Client: The site on YhbY, a gammaproteobacterial RNA-binding protein involved in ribosome assembly, surrounds a small hydrophobic patch with arginines, lysines and histidines. How does a minibinder accommodate both?

Target: MELSERQKRYLRALGHRLQPVVRLGAAGASEAVVQELDRALAHHELLKVKVRAADRRQRDALLARLCEATGAALVLRIGHTALLYRPRPEDPRIKLPPP

Starting binder: QEELFTEDEFLDKFIELLNEIVELAEEEDGEEAYEEAVADFRRLLDKYPEYKDEAKKTVSSYMDEDEPAIAELLKEVLQ

The predicted pose of the binder on its target:
Amino acid sequence: MELSERQKRYLRALGHRLQPVVRLGAAGASEAVVQELDRALAHHELLKVKVRAADRRQRDALLARLCEATGAALVLRIGHTALLYRPRPEDPRIKLPPP
Amino acid sequence: QEELFTEDEFLDKFIELLNEIVELAEEEDGEEAYEEAVADFRRLLDKYPEYKDEAKKTVSSYMDEDEPAIAELLKEVLQ
Repeated sequence: MELSERQKRYLRALGHRLQPVVRLGAAGASEAVVQELDRALAHHELLKVKVRAADRRQRDALLARLCEATGAALVLRIGHTALLYRPRPEDPRIKLPPP
Repeated sequence: QEELFTEDEFLDKFIELLNEIVELAEEEDGEEAYEEAVADFRRLLDKYPEYKDEAKKTVSSYMDEDEPAIAELLKEVLQ
């Protein structure tokens, strides 16, 4: 999905105090990891993941694959932690500002 | 005369420089580039002390024991 910069900044502020709920290992984006992340996104809509990979290229590739597989947007990454967002299809809990 | 950053422009630059510092800290040959990035980071925070509280919030729960030198840098420049 595509978010405006205004919407990303809103989500960044909402996410300030969140703790990572999913840890991703160097084993990559297995089907089990995708299913775990999908369930977490369905429950939280906005969440942090901690990403551990062998190097930054693998880290970025892993995040890209997970976002593609789950339909989540990458809102922000700082170091090894990323903030992901996926709204519920019909009744989002988080009300985004206009773009 | 240079235009001042808005809070959003400051936060974008803060995040950009912080990520550059993290990446350079992981490189074997990046010591000089790392020190220059840290100097740029300090200058940014010195220029915009009014945005330090929002910067603290922004990095909350992103940096931890996995990056202790960077965590100490953040405590120093954001106090």

Consultant: This one, our first template, covers the patch with Ile15, Leu18 and Tyr62 and offers carboxylates to the basic rim. All structures and binding effects here are computed, not measured, and may be mistaken.

Client: What does Tyr62→Phe/Glu67→Ser do to the binder?

Consultant: Predicted affinity falls sharply. Phenylalanine keeps tyrosine's packing against target Lys48, Leu76, Ile78 and Thr81, but serine loses glutamate's hydrogen bond to target His80. That bond or the missing hydroxyl could matter.

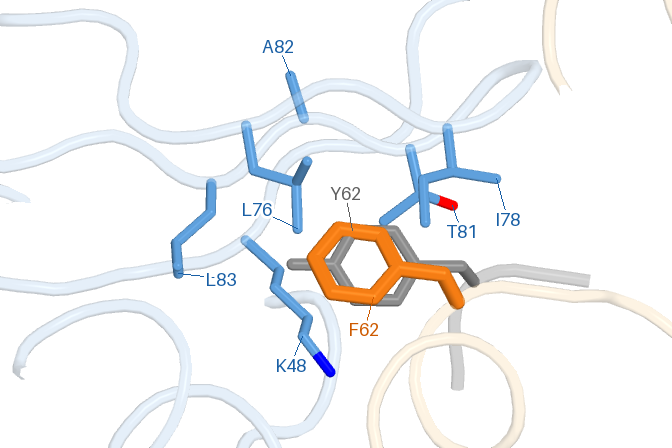
Tyr62→Phe, old side chain gray and new orange, with target residues including Lys48, Ile78 and Thr81 in blue. Here and below, any dashes link polar atoms that lie close in one sampled model; only those that persist from model to model count as bonds in the text.

Client: And Asn19→Tyr/Tyr62→Arg/Glu67→Arg?

Consultant: It ranks far lower, with no reliable placement. The Asn19 amide, which bonds to the target backbone at Arg77 and Gly79, is gone, and the basic site may repel two added arginines.

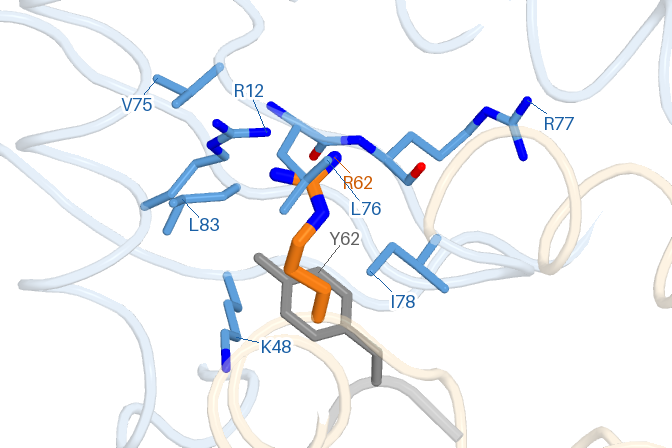
Tyr62→Arg overlaid on the template's pose, near target Arg12, Lys48 and Ile78.

Client: What about Ile15→Phe/Glu23→Asp/Tyr62→Phe?

Consultant: Predicted affinity is lower. Both phenylalanines cover the patch, and Asp23 trades target Arg77 for Arg59. Binder Asp12, however, loses its salt bridges to target Arg9 and Arg12, a possible cost.

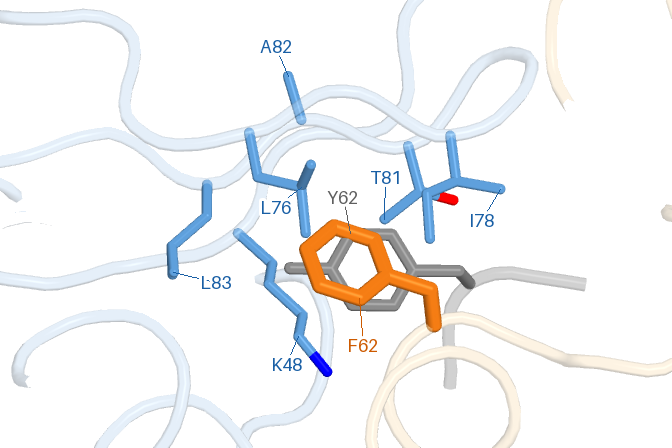
Tyr62→Phe beside target Leu76, Ile78, Ala82 and Leu83.

Client: Leu18→Ser/Ser60→Phe?

Consultant: Predicted affinity falls steeply, and the binder shifts. Leucine's contact with target Ile78 disappears, as do Ser60's hydrogen bonds to target His16 and Lys48. Neither replacement finds a lasting partner.

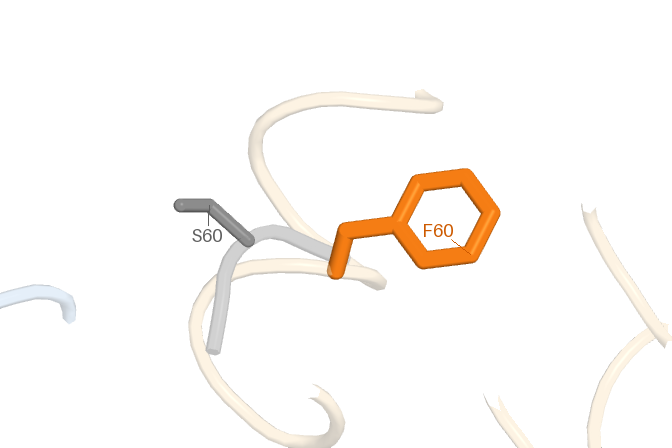
Ser60→Phe, with the template overlaid on the variant's pose.

Client: How does Asp12→Tyr/Glu54→Trp/Lys57→Asp fare?

Consultant: It ranks much lower. Trp54 rests on target His16 instead of hydrogen-bonding to it, and Asp57 leaves that histidine for Arg17. Tyr12 forfeits two salt bridges, which these contacts apparently cannot repay.

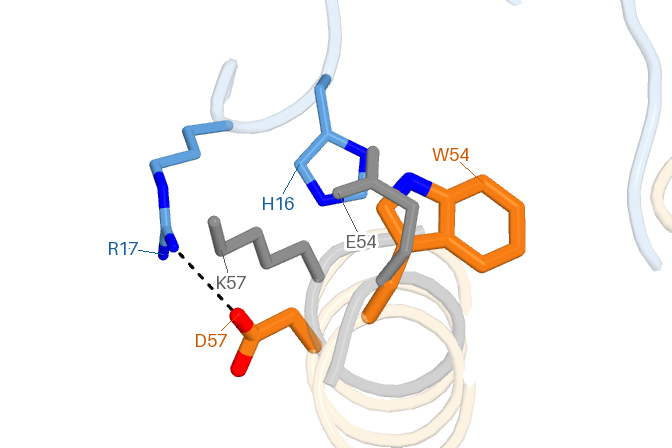
Lys57→Asp/Glu54→Trp near target His16 and Arg17, with the template overlaid on the variant's pose.

Client: Leu18→Tyr/Asn19→Met?

Consultant: Predicted affinity is far lower, and the binding geometry is uncertain. Methionine cannot reproduce asparagine's bonds to the target backbone, and tyrosine may be too bulky beside target Ile78.

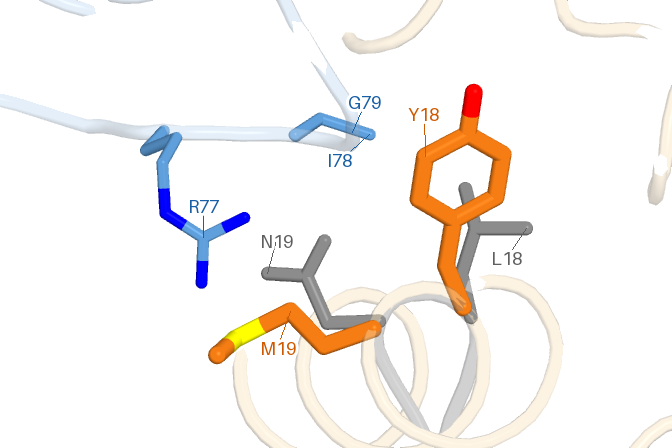
Leu18→Tyr/Asn19→Met overlaid on the template's pose, by target Arg77, Ile78 and Gly79.

Client: What comes of Glu54→Tyr/Ser60→Lys?

Consultant: A large fall in predicted affinity. Both original residues hydrogen-bond to target His16, while neither replacement engages the target, suggesting that polar contacts there are useful.

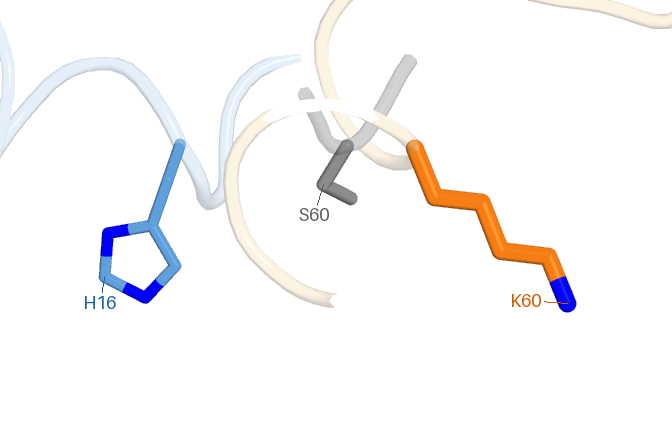
Ser60→Lys near target His16.

Client: And Glu26→Tyr/Tyr62→Met?

Consultant: This variant ranks far lower. Tyr26 drops glutamate's hydrogen bond to target His80. Methionine still reaches the patch but misses target Lys48, so hydrophobicity alone may not replace the ring.

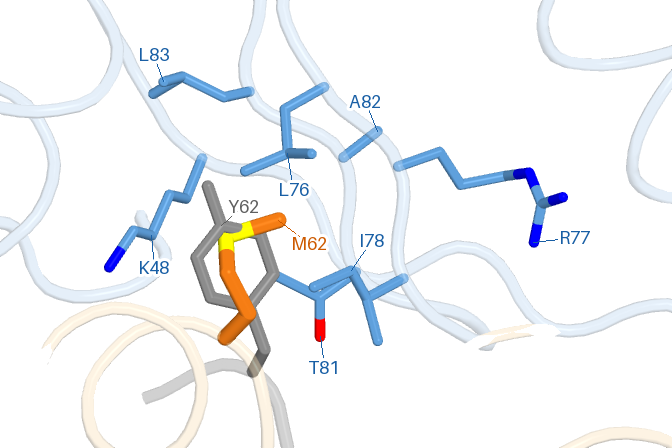
Tyr62→Met among target Lys48, Leu76, Ile78 and Thr81.

Client: Glu23→Met/Glu26→Ala?

Consultant: Predicted affinity falls greatly, and no dependable pose emerges. Removing the carboxylates that meet target Arg56, Arg77 and His80 probably weakens the charge match.

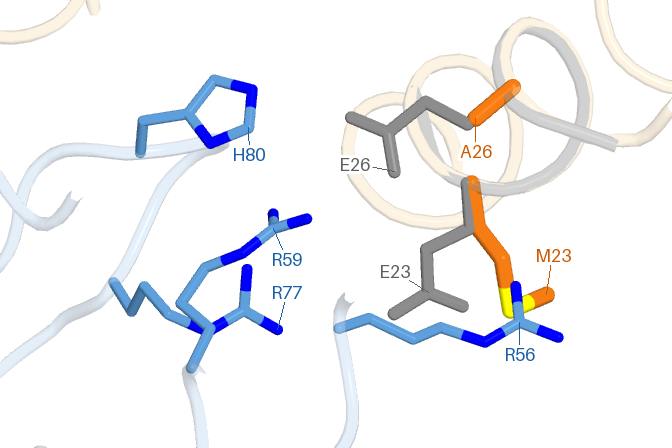
Glu23→Met/Glu26→Ala overlaid on the template's pose, near target Arg56, Arg59, Arg77 and His80.

Client: How about Asp8→Glu/Phe14→Tyr?

Consultant: Predicted affinity is much lower. The longer acid switches its salt bridge from target Arg9 to Arg12 and approaches target Glu5, which may repel it. Binder position 14 makes no stable target contact either way, so any effect there is probably indirect.

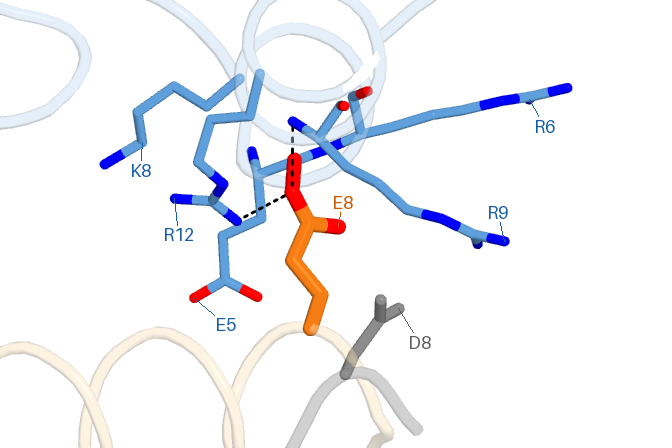
Asp8→Glu beside target Glu5, Arg9 and Arg12.

Client: And Leu4→Arg/Glu23→Asp?

Consultant: Predicted affinity rises, and this variant becomes the template. Glu23 pairs with target Arg56 and Arg77; the shorter aspartate adds Arg59, perhaps fitting the arginine cluster better. Position 4 has no regular target partner before or after, but its contribution cannot be separated, and Asp23 also appears in an earlier, lower-ranking variant.

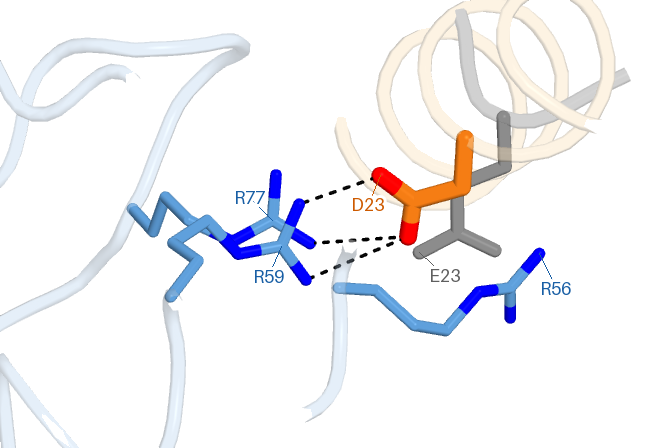
Glu23→Asp among target Arg56, Arg59 and Arg77.

Client: What about Glu27→Asp/Ser61→Asn/Glu67→Asp?

Consultant: It ranks higher, so all three substitutions join the template. Where Ser61 touches target His16 and Lys48, asparagine hydrogen-bonds to the backbone of target His16, Arg17 and Leu18, and to Gln19. An amide both donates and accepts hydrogen bonds, which plausibly suits this loop. That may outweigh position 27 losing its salt bridge to target Arg56. Neither acid at position 67 holds a target contact here.

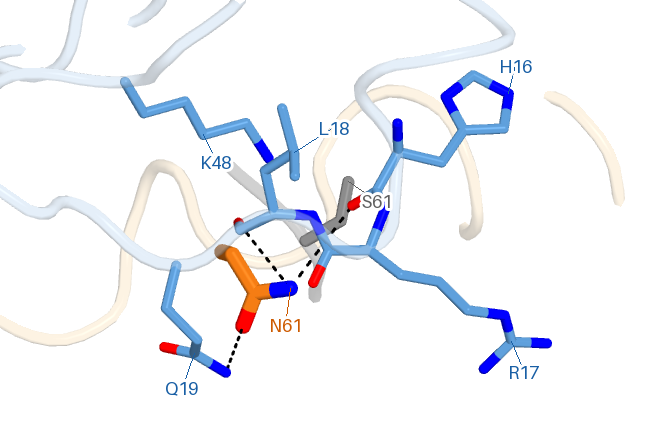
Ser61→Asn beside target His16, Arg17, Leu18 and Gln19.

Client: Glu54→Asp/Tyr62→Phe?

Consultant: Against the new template, predicted affinity falls sharply. Position 54 has little contact to lose. Phe62 touches more residues but gives up backbone hydrogen bonds to target Lys50 and Thr81 for one to Lys48, and the binder shifts, losing some helix packing.

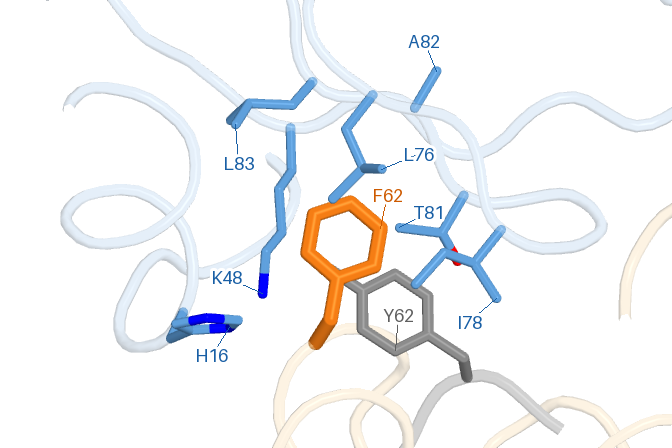
Tyr62→Phe near target His16, Lys48 and Ile78, with the template overlaid on the variant's pose.

Client: Lys57→Ala/Tyr62→Phe/Ala71→His?

Consultant: It ranks far lower. Phe62 preserves tyrosine's contacts and position 71 stays off the interface, while binder residues 57 and 61 each lose a hydrogen bond to target His16. These modest changes hardly explain so large a fall.

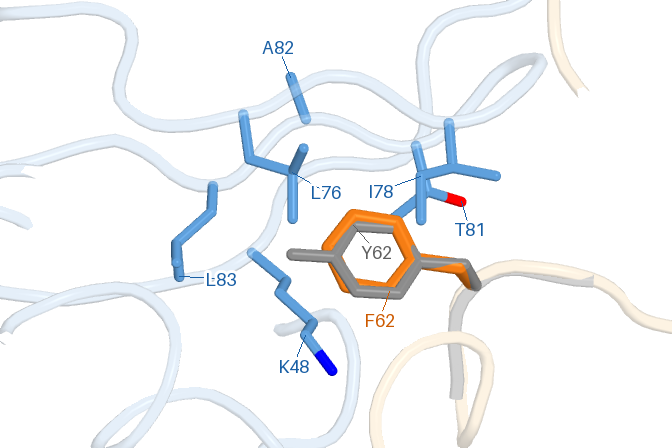
Tyr62→Phe against target Lys48, Leu76, Ile78 and Thr81.

Client: And just Lys57→Ala/Tyr62→Phe?

Consultant: Predicted affinity is again far lower, so the fall does not require His71. Ala57 lets go of target His16, the binder moves, and Phe62's backbone bonds to target Lys48 instead of Lys50 and Thr81.

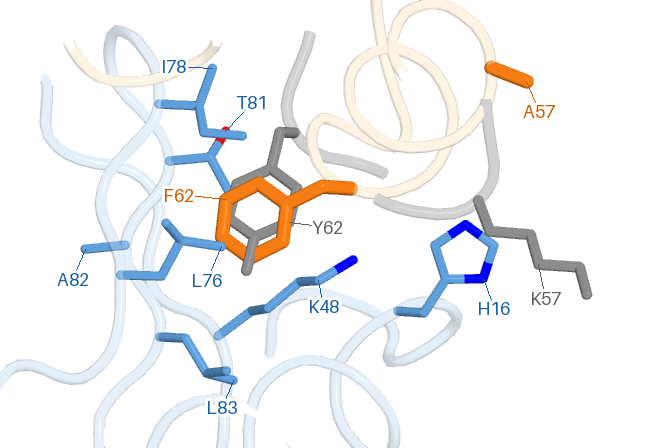
Lys57→Ala/Tyr62→Phe with target His16, Lys48 and Ile78.

Client: Leu24→Ala/Glu54→Asp/Lys57→Ala?

Consultant: This ranks much lower, even with Tyr62 intact. Ala57 only grazes target His16, where lysine packs and makes a backbone hydrogen bond. Positions 24 and 54 have little or no target contact, though trimming Leu24 could loosen the binder's fold.

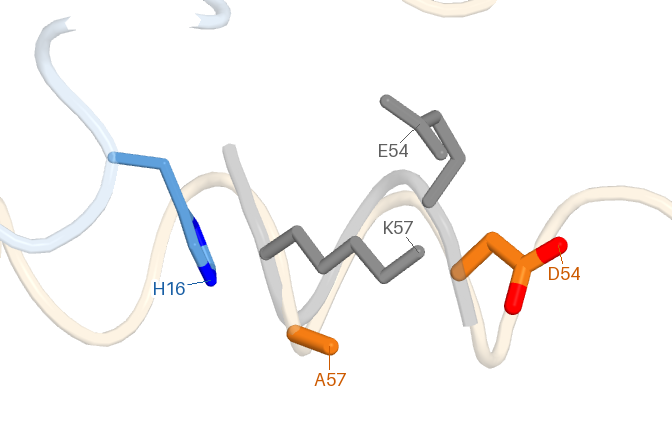
Lys57→Ala/Glu54→Asp near target His16.

Client: Which design ranks highest overall?

Consultant: The one carrying Leu4→Arg/Glu23→Asp/Glu27→Asp/Ser61→Asn/Glu67→Asp. Its predicted affinity is far higher than the starting binder's, and its interface is modelled with confidence.

Sequence: QEERFTEDEFLDKFIELLNEIVDLAEDEDGEEAYEEAVADFRRLLDKYPEYKDEAKKTVSNYMDEDDPAIAELLKEVLQ

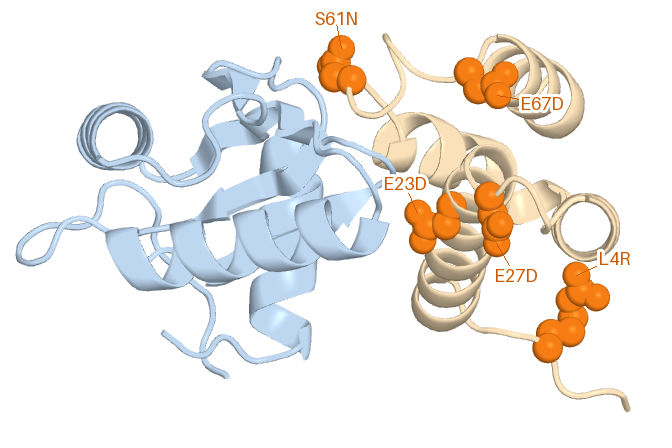
The final complex, target pale blue and binder pale orange, with substituted side chains as orange spheres.

Client: So what does this target want from a binder?

Consultant: The predictions favor a hydrophobic center, with binder Ile15, Leu18, Tyr62 and Met63 gathered around target Ile78, and Val22 against target Gly79. Around it they favor acids: binder Asp8 and Asp12 for target Arg9 and Arg12, Asp23 for target Arg56 and Arg59, and Glu26 for target His80. Amides at binder positions 19 and 61 bond to exposed target backbone, while Lys57 and a small Ser60 meet target His16 and Lys48.

They disfavor stripping those acids, adding positive charge to the contact loop, and placing bulky residues at 19 or 60. Every variant replacing Tyr62, even with phenylalanine, ranks lower, as does every one replacing Lys57. Because the substitutions come in groups, each single-position preference remains an inference.